Nanobody design against an XMAP215/Dis1/CLASP TOG domain-containing protein

Target sequence: MAEEVDFNKLPLEERVQHKVWKARVSGYEGCVKHFKTIDDENSNEFSKYVSLLKKFVVDSNAVAQEKGLDAVLTFVECASPTISGRY

Starting nanobody, numbered sequentially along the chain: QVQLQESGGGLVQAGGSLRLSCAASGTLSNIVLMGWYRQAPGKERELVASIISRRLAIYADSVKGRFTISRDNAKNTVYLQMNSLKPEDTAVYYCAVIRRVRTPGRPIYQYWGQGTQVTVSS

Computed backbone of the complex, before any changes:
């Protein structure tokens, strides 16, 4: 385990908004895993991320943008249509 | 291969409205995103609005409340209704489609239209 920076120890919400793009990639990958572990499609955990999704798809780093899109697609697959179908 | 045909751009006065259309044709299976980006002179291309998985609409903060994205699934056409236009909305608007193919590594293919100019005069 590296002593310099371990983004995996930061909360997911912090990682996906981090100024360092590698931290954002870690956050997006963590969101993919997190969303897949939630049994209840109506869970408030999904609602917690709704306002952040627009940041996921506009990431300025090309690698992070692809991972952010993965997280949004996973969100849409896992969350209730009531939550994911909001416009 | 996906082909995108854009229409609806033009010159309009501030406060006016325009409606952009983008018809998609070709290989349309596994489309996961249809939307609009824009690029103003001297700036990077930015997301304006997108529909993900036919359900979730996402907007840039600068256009929320003024622009509405919608989709006609039967025609594979996405629309951008632009109201209360401002001079800072002046840009080339690009239709974009993203497909996710079923291959190792989860490849994503992004397709772009040729762009349509929107000019908002004061």

All structures and outcomes here are model predictions, so experiments might show different effects on binding.

What does I58L do in the binder's CDR2, where isoleucine rests against target L53 and K54?

Result: The change is computed to be neutral, so the starting design remains the current lead. Leucine keeps those contacts and reaches target V57, but the two similarly sized hydrophobic side chains seem to serve equally well.

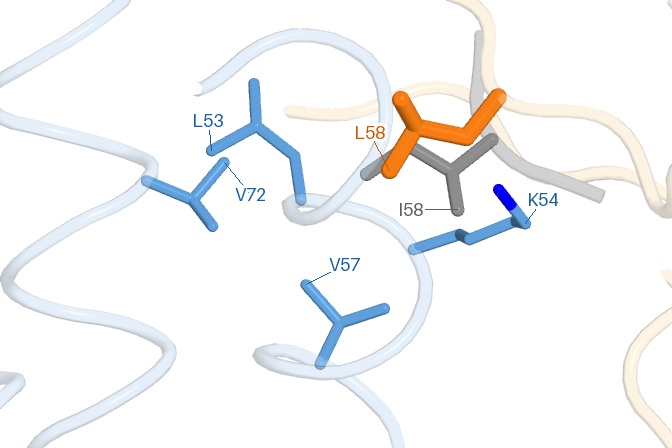
Binder I58L near target L53, K54 and V57, with the old side chain gray, the new one orange and target residues blue. Here and below, any dashes link polar atoms that lie close in one sampled model; the text goes by what most predictions agree on, which may be fewer bonds.

How does I52V fare, shortening a CDR2 side chain that lies against target V72?

Result: Predicted binding is about the same, and the change is set aside. Valine still meets target V72, which suggests that isoleucine's extra carbon is dispensable.

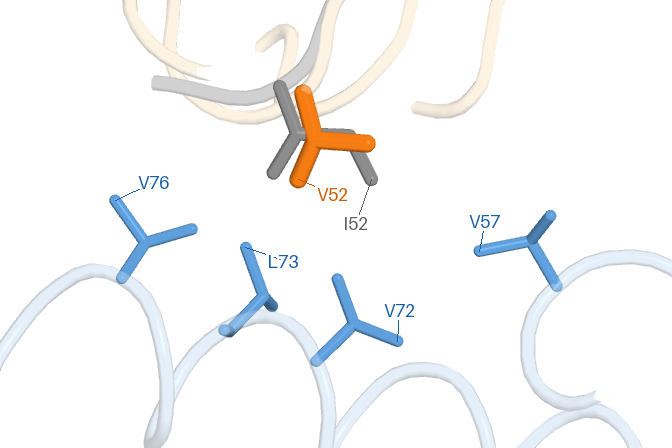
Binder I52V with target V72, L73 and V76.

What happens with L56D, which puts an acid in place of the CDR2 leucine touching target V76 and S84?

Result: This is computed to be unfavorable. No reliable bound arrangement emerges, probably because aspartate gives up hydrophobic contact and is costly to strip of water beside a valine.

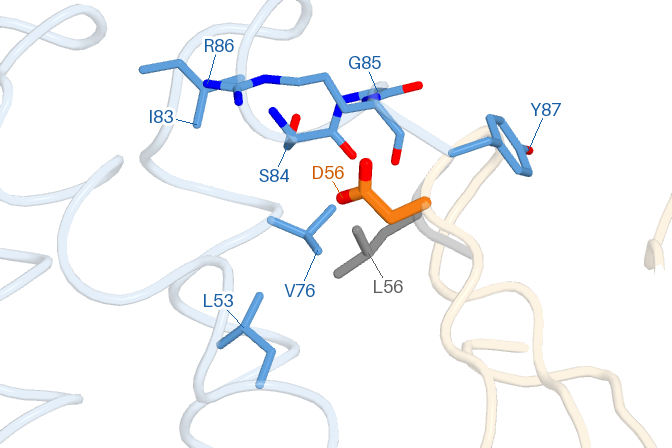
Binder L56D laid onto the earlier pose, near target V76, S84 and Y87.

What if I52V and I58L are combined with R106P and I108W in CDR3? Binder I52 touches target V72, I58 touches target L53 and K54, and I108 touches target L69, while R106 has no lasting contact.

Result: The combination is computed to be favorable, and all four changes enter the current lead. Binder V52 and L58 behave as before, P106 has no steady partner, and W108 spreads across target Q65, E66 and L69. The broad tryptophan ring is a plausible source of the gain, though proline may stiffen the loop, and neither is tested alone.

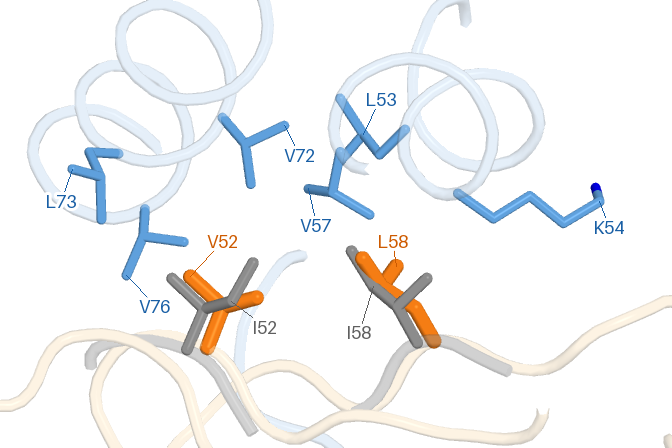
Binder I58L and I52V with target L53, K54, V57 and V72.

What is the effect of R55I, given that this CDR2 arginine lies against target V76 and hydrogen bonds to its backbone?

Result: The swap is computed to be unfavorable. Isoleucine still contacts target V76 but loses the hydrogen bond, suggesting that a short, purely hydrophobic side chain cannot do all that arginine does here.

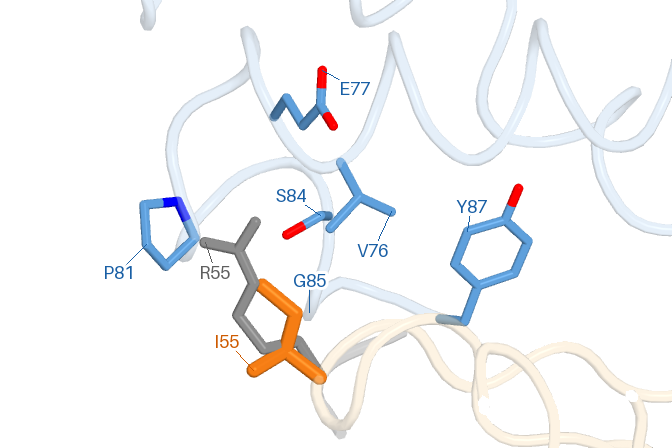
Binder R55I with target V76, E77 and P81.

And R54P, at a CDR2 position with no persistent target contact in the current lead?

Result: Proline is computed to be unfavorable here. It only grazes target V76, and although binder V52 gains contact with that residue, binder R55 loses both its packing and its hydrogen bond there. Proline's constrained backbone probably reshapes the loop and displaces its neighbor.

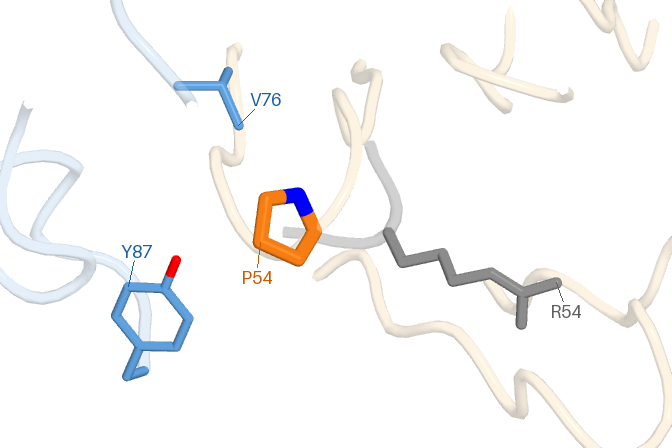
Binder R54P with target V76 and Y87.

How do R55K, L56G, R100E and W108F work together? Binder R55 and L56 meet target V76, and L56 also touches target S84. In CDR3, R100 forms a salt bridge with target D70, and W108 covers target Q65, E66 and L69.

Result: The set is computed to be strongly unfavorable, with no dependable placement on the target. Glutamate would face a like charge at target D70, and glycine removes a hydrophobic contact, but the blame cannot be assigned to one change.

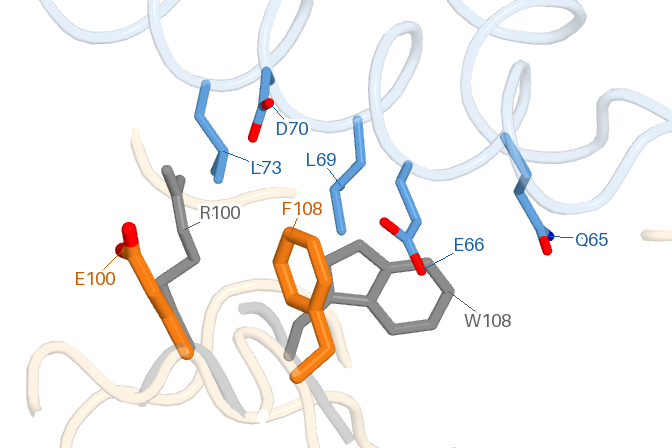
Binder W108F and R100E laid onto the earlier pose, near target E66, L69 and D70.

What about R54K, which exchanges that largely unengaged CDR2 arginine for another positive residue?

Result: The computed effect is neutral, and arginine stays. Lysine just brushes target Y87. Together with the proline round, this suggests that backbone shape matters more here than the choice of basic side chain.

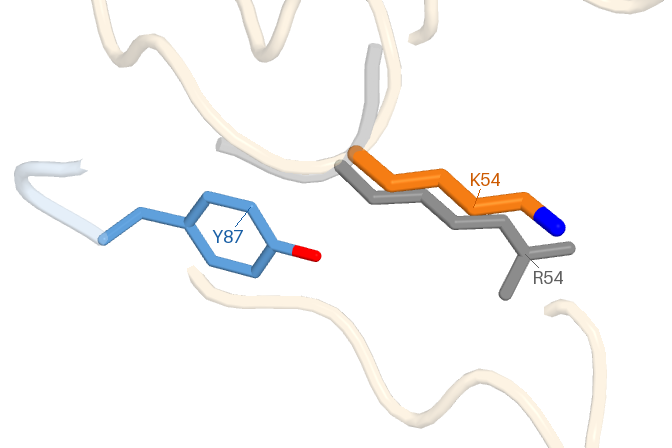
Binder R54K beside target Y87.

What comes of S53L, enlarging a CDR2 serine that sits against target V76?

Result: This change is computed to be favorable and joins the current lead. Leucine contacts both target L73 and V76, likely covering a hydrophobic patch that serine is too small and polar to fill. Elsewhere, binder V52 reaches target V76, while binder W108 and Q110 gain hydrogen bonds to target D70 and Q65, respectively.

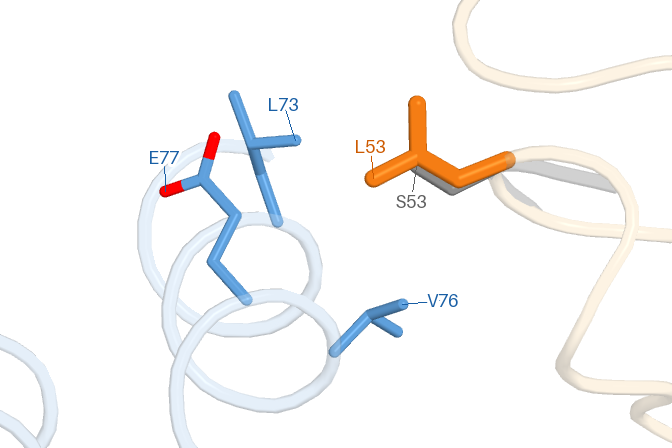
Binder S53L with target L73, V76 and E77.

How does the binder respond to R54S, L56R, L58D and I98V? Its R54 skims target Y87, L56 touches target V76 and S84, L58 lies on target L53, K54 and V57, and I98 in CDR3 meets target L69.

Result: Together they are computed to be highly unfavorable, and the model cannot settle on a complex. Charging two leucines that make hydrophobic contacts is the likeliest cause, although this round does not separate the changes.

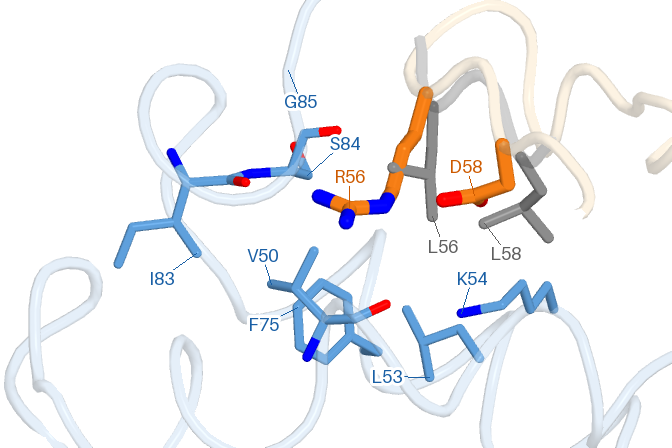
Binder L56R and L58D laid onto the earlier pose, near target L53, K54, F75 and S84.

What does L58A do alone, trimming the binder leucine that spans target L53, K54 and V57?

Result: It is computed to be very unfavorable, leaving no convincing bound pose. Since isoleucine and leucine perform alike here, the position appears to need hydrophobic bulk that alanine cannot supply.

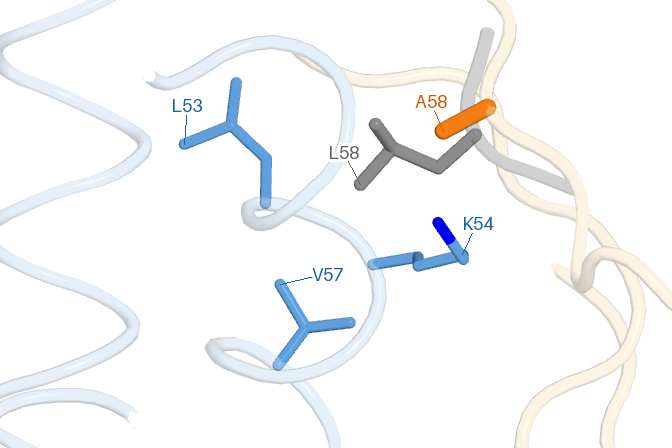
Binder L58A laid onto the earlier pose, with target L53, K54 and V57.

What follows from I98N, a polar replacement for the CDR3 isoleucine against target L69?

Result: Asparagine is computed to be favorable and is carried into the current lead. It makes only marginal contact with target L69, which binder L33 in CDR1 now packs against, and binder Q110 loses its hydrogen bond to target Q65. The surrounding residues may settle differently, but the contacts do not clearly explain the gain.

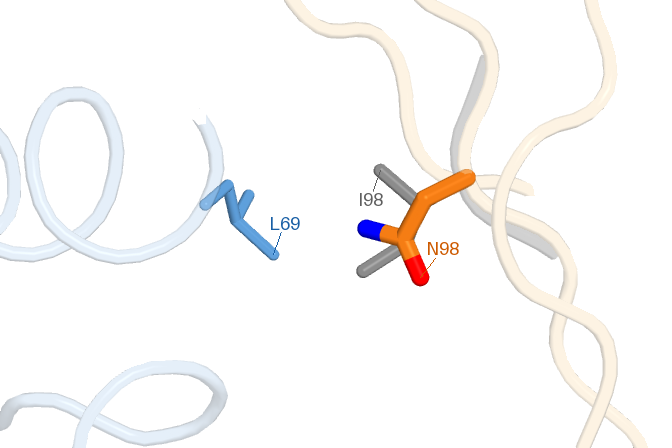
Binder I98N beside target L69.

Where do L56M, L58G, Y59S and P107S take the design? In CDR2, L56 now touches target F75, V76 and S84, L58 meets target L53 and K54, and Y59 grazes target K54. In CDR3, P107 rests on target E66.

Result: This group is computed to be sharply unfavorable and yields no trustworthy pose. Given the alanine result at binder position 58, glycine there could be enough to explain it, though the other changes may contribute.

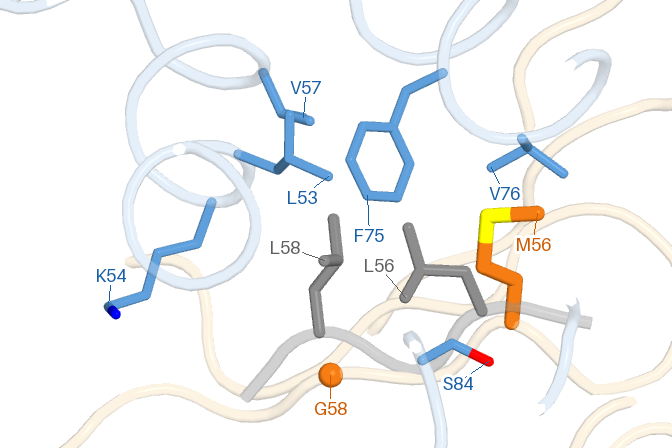
Binder L56M and L58G laid onto the earlier pose, near target L53, K54, F75 and V76.

What is the effect of Y59F, removing the hydroxyl from a binder tyrosine in faint contact with target K54?

Result: The change is computed to make little difference and is not kept. Phenylalanine has the same faint contact, so the hydroxyl seems to add little.

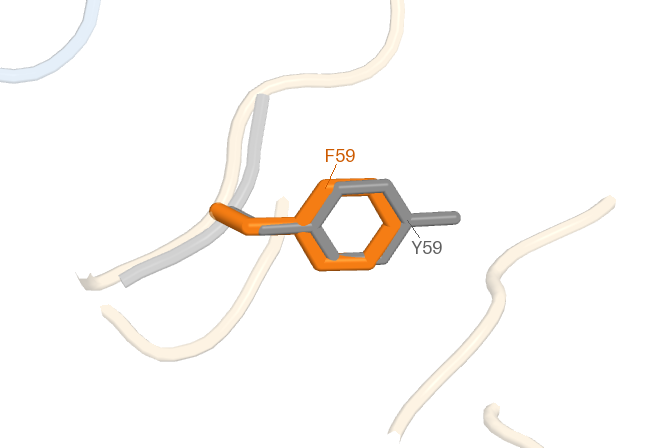
Binder Y59F, with no target residue close enough to be drawn.

How do L53F, R55K, L56Q and W108R fare as a set? Binder L53 covers target L73 and V76, R55 lies on target V76 and P81, and L56 meets target F75, V76 and S84. Binder W108 packs against target E66, L69 and L73, with hydrogen bonds to the E66 backbone and to D70.

Result: The outcome is computed to be markedly unfavorable, with no credible docking. Arginine might suit the nearby acids, but it would be a poor substitute for a ring lying across leucines. Glutamine also makes a hydrophobic contact polar, and the individual effects remain unresolved.

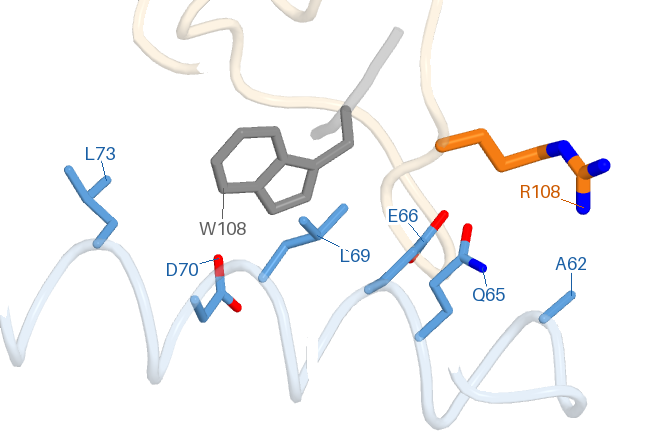
Binder W108R laid onto the earlier pose, near target E66, L69, D70 and L73.

What about V52L, R55G, R100E and W108H? Binder V52 touches target V72 and V76, R55 meets target V76 and P81, R100 pairs with target D70, and W108 engages target E66, L69, D70 and L73.

Result: These are computed to be strongly unfavorable, and the binder's placement becomes uncertain. Charge reversal opposite target D70, a smaller ring and the loss of the R55 side chain could each contribute.

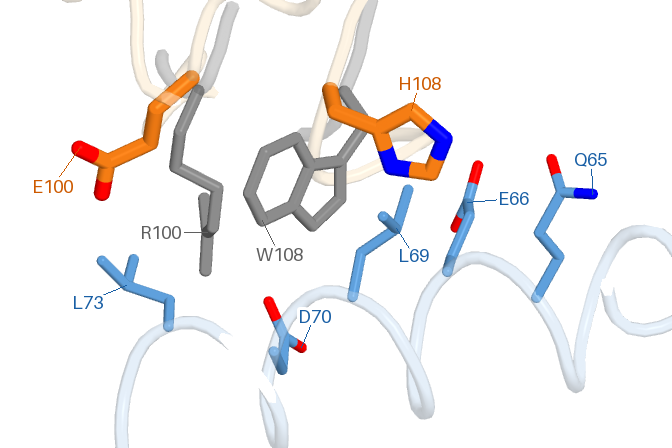
Binder W108H and R100E laid onto the earlier pose, near target E66, L69 and D70.

What does V32I do in CDR1, where valine only skims target L73?

Result: Its computed effect is neutral, so valine stays. Isoleucine also just skims target L73, apparently too far out for an extra carbon to matter.

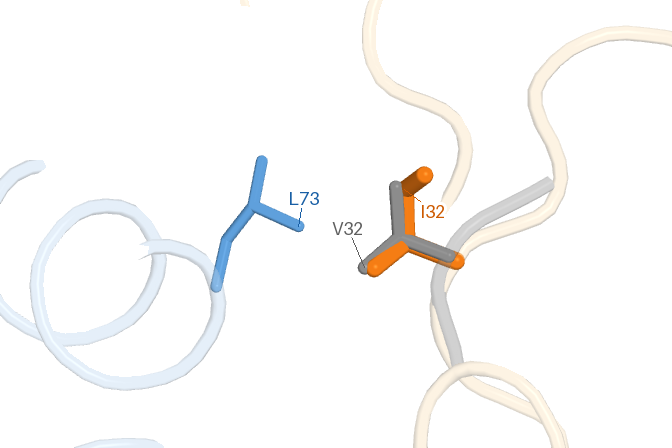
Binder V32I beside target L73.

How does A57S fare, adding a hydroxyl to a CDR2 alanine with no regular target contact?

Result: Predicted binding is essentially unchanged, and alanine is retained. Serine lightly touches target S84, probably too little to make a difference.

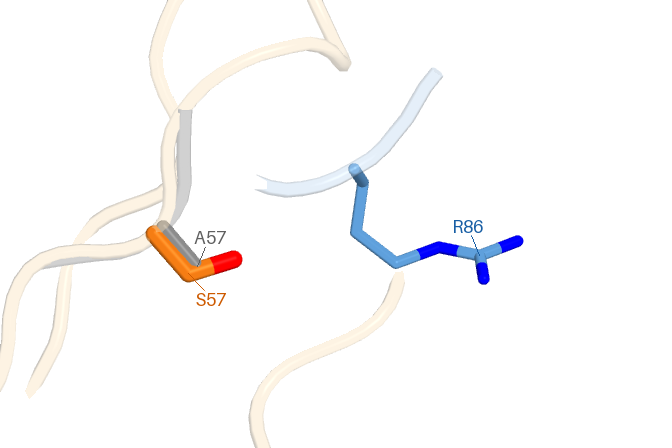
Binder A57S near target R86.

The best design overall carries I52V, S53L, I58L, I98N, R106P and I108W. It is computed to be far more favorable than the start, with a confidently modelled interface.

Final sequence: QVQLQESGGGLVQAGGSLRLSCAASGTLSNIVLMGWYRQAPGKERELVASIVLRRLALYADSVKGRFTISRDNAKNTVYLQMNSLKPEDTAVYYCAVNRRVRTPGPPWYQYWGQGTQVTVSS

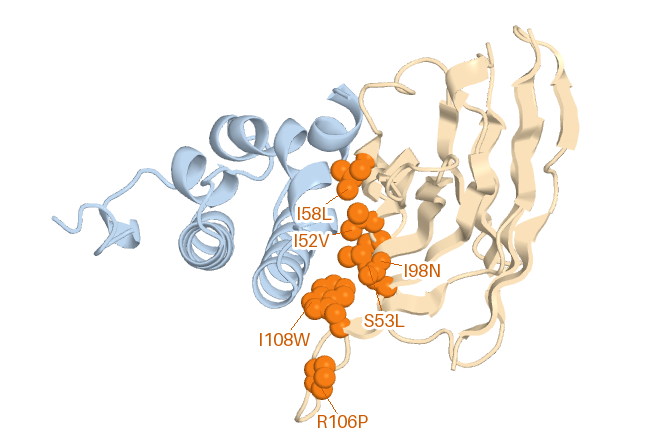
The final complex, with the target pale blue, the binder pale orange and side chains that differ from the start as orange spheres.

What does this target want from a binder? The predictions favor hydrophobic coverage of its helices, led by CDR2. That means valine or isoleucine at binder 52 against target V72, leucine at binder 53 over target L73 and V76, leucine at binder 56 by target F75, V76 and S84, and leucine or isoleucine at binder 58 on target L53 and K54. Arginine is preferred to isoleucine at binder 55, beside target V76 and P81.

In CDR3, the favored design has asparagine at 98, arginine at 100 paired with target D70, and tryptophan at 108 combining broad packing with hydrogen bonds. Support for the last two comes from contacts and grouped changes only. Binder L33 and the framework's Y37 and L47 extend the coverage around target V57 and V58, and binder D61 forms a salt bridge with target K54, though these positions are never varied.

The predictions argue against proline at binder 54, aspartate at 56, a small residue at 58 and, less directly, an acid at 100. Conservative changes at binder 32, 54, 57 and 59 are tolerated but bring no computed gain.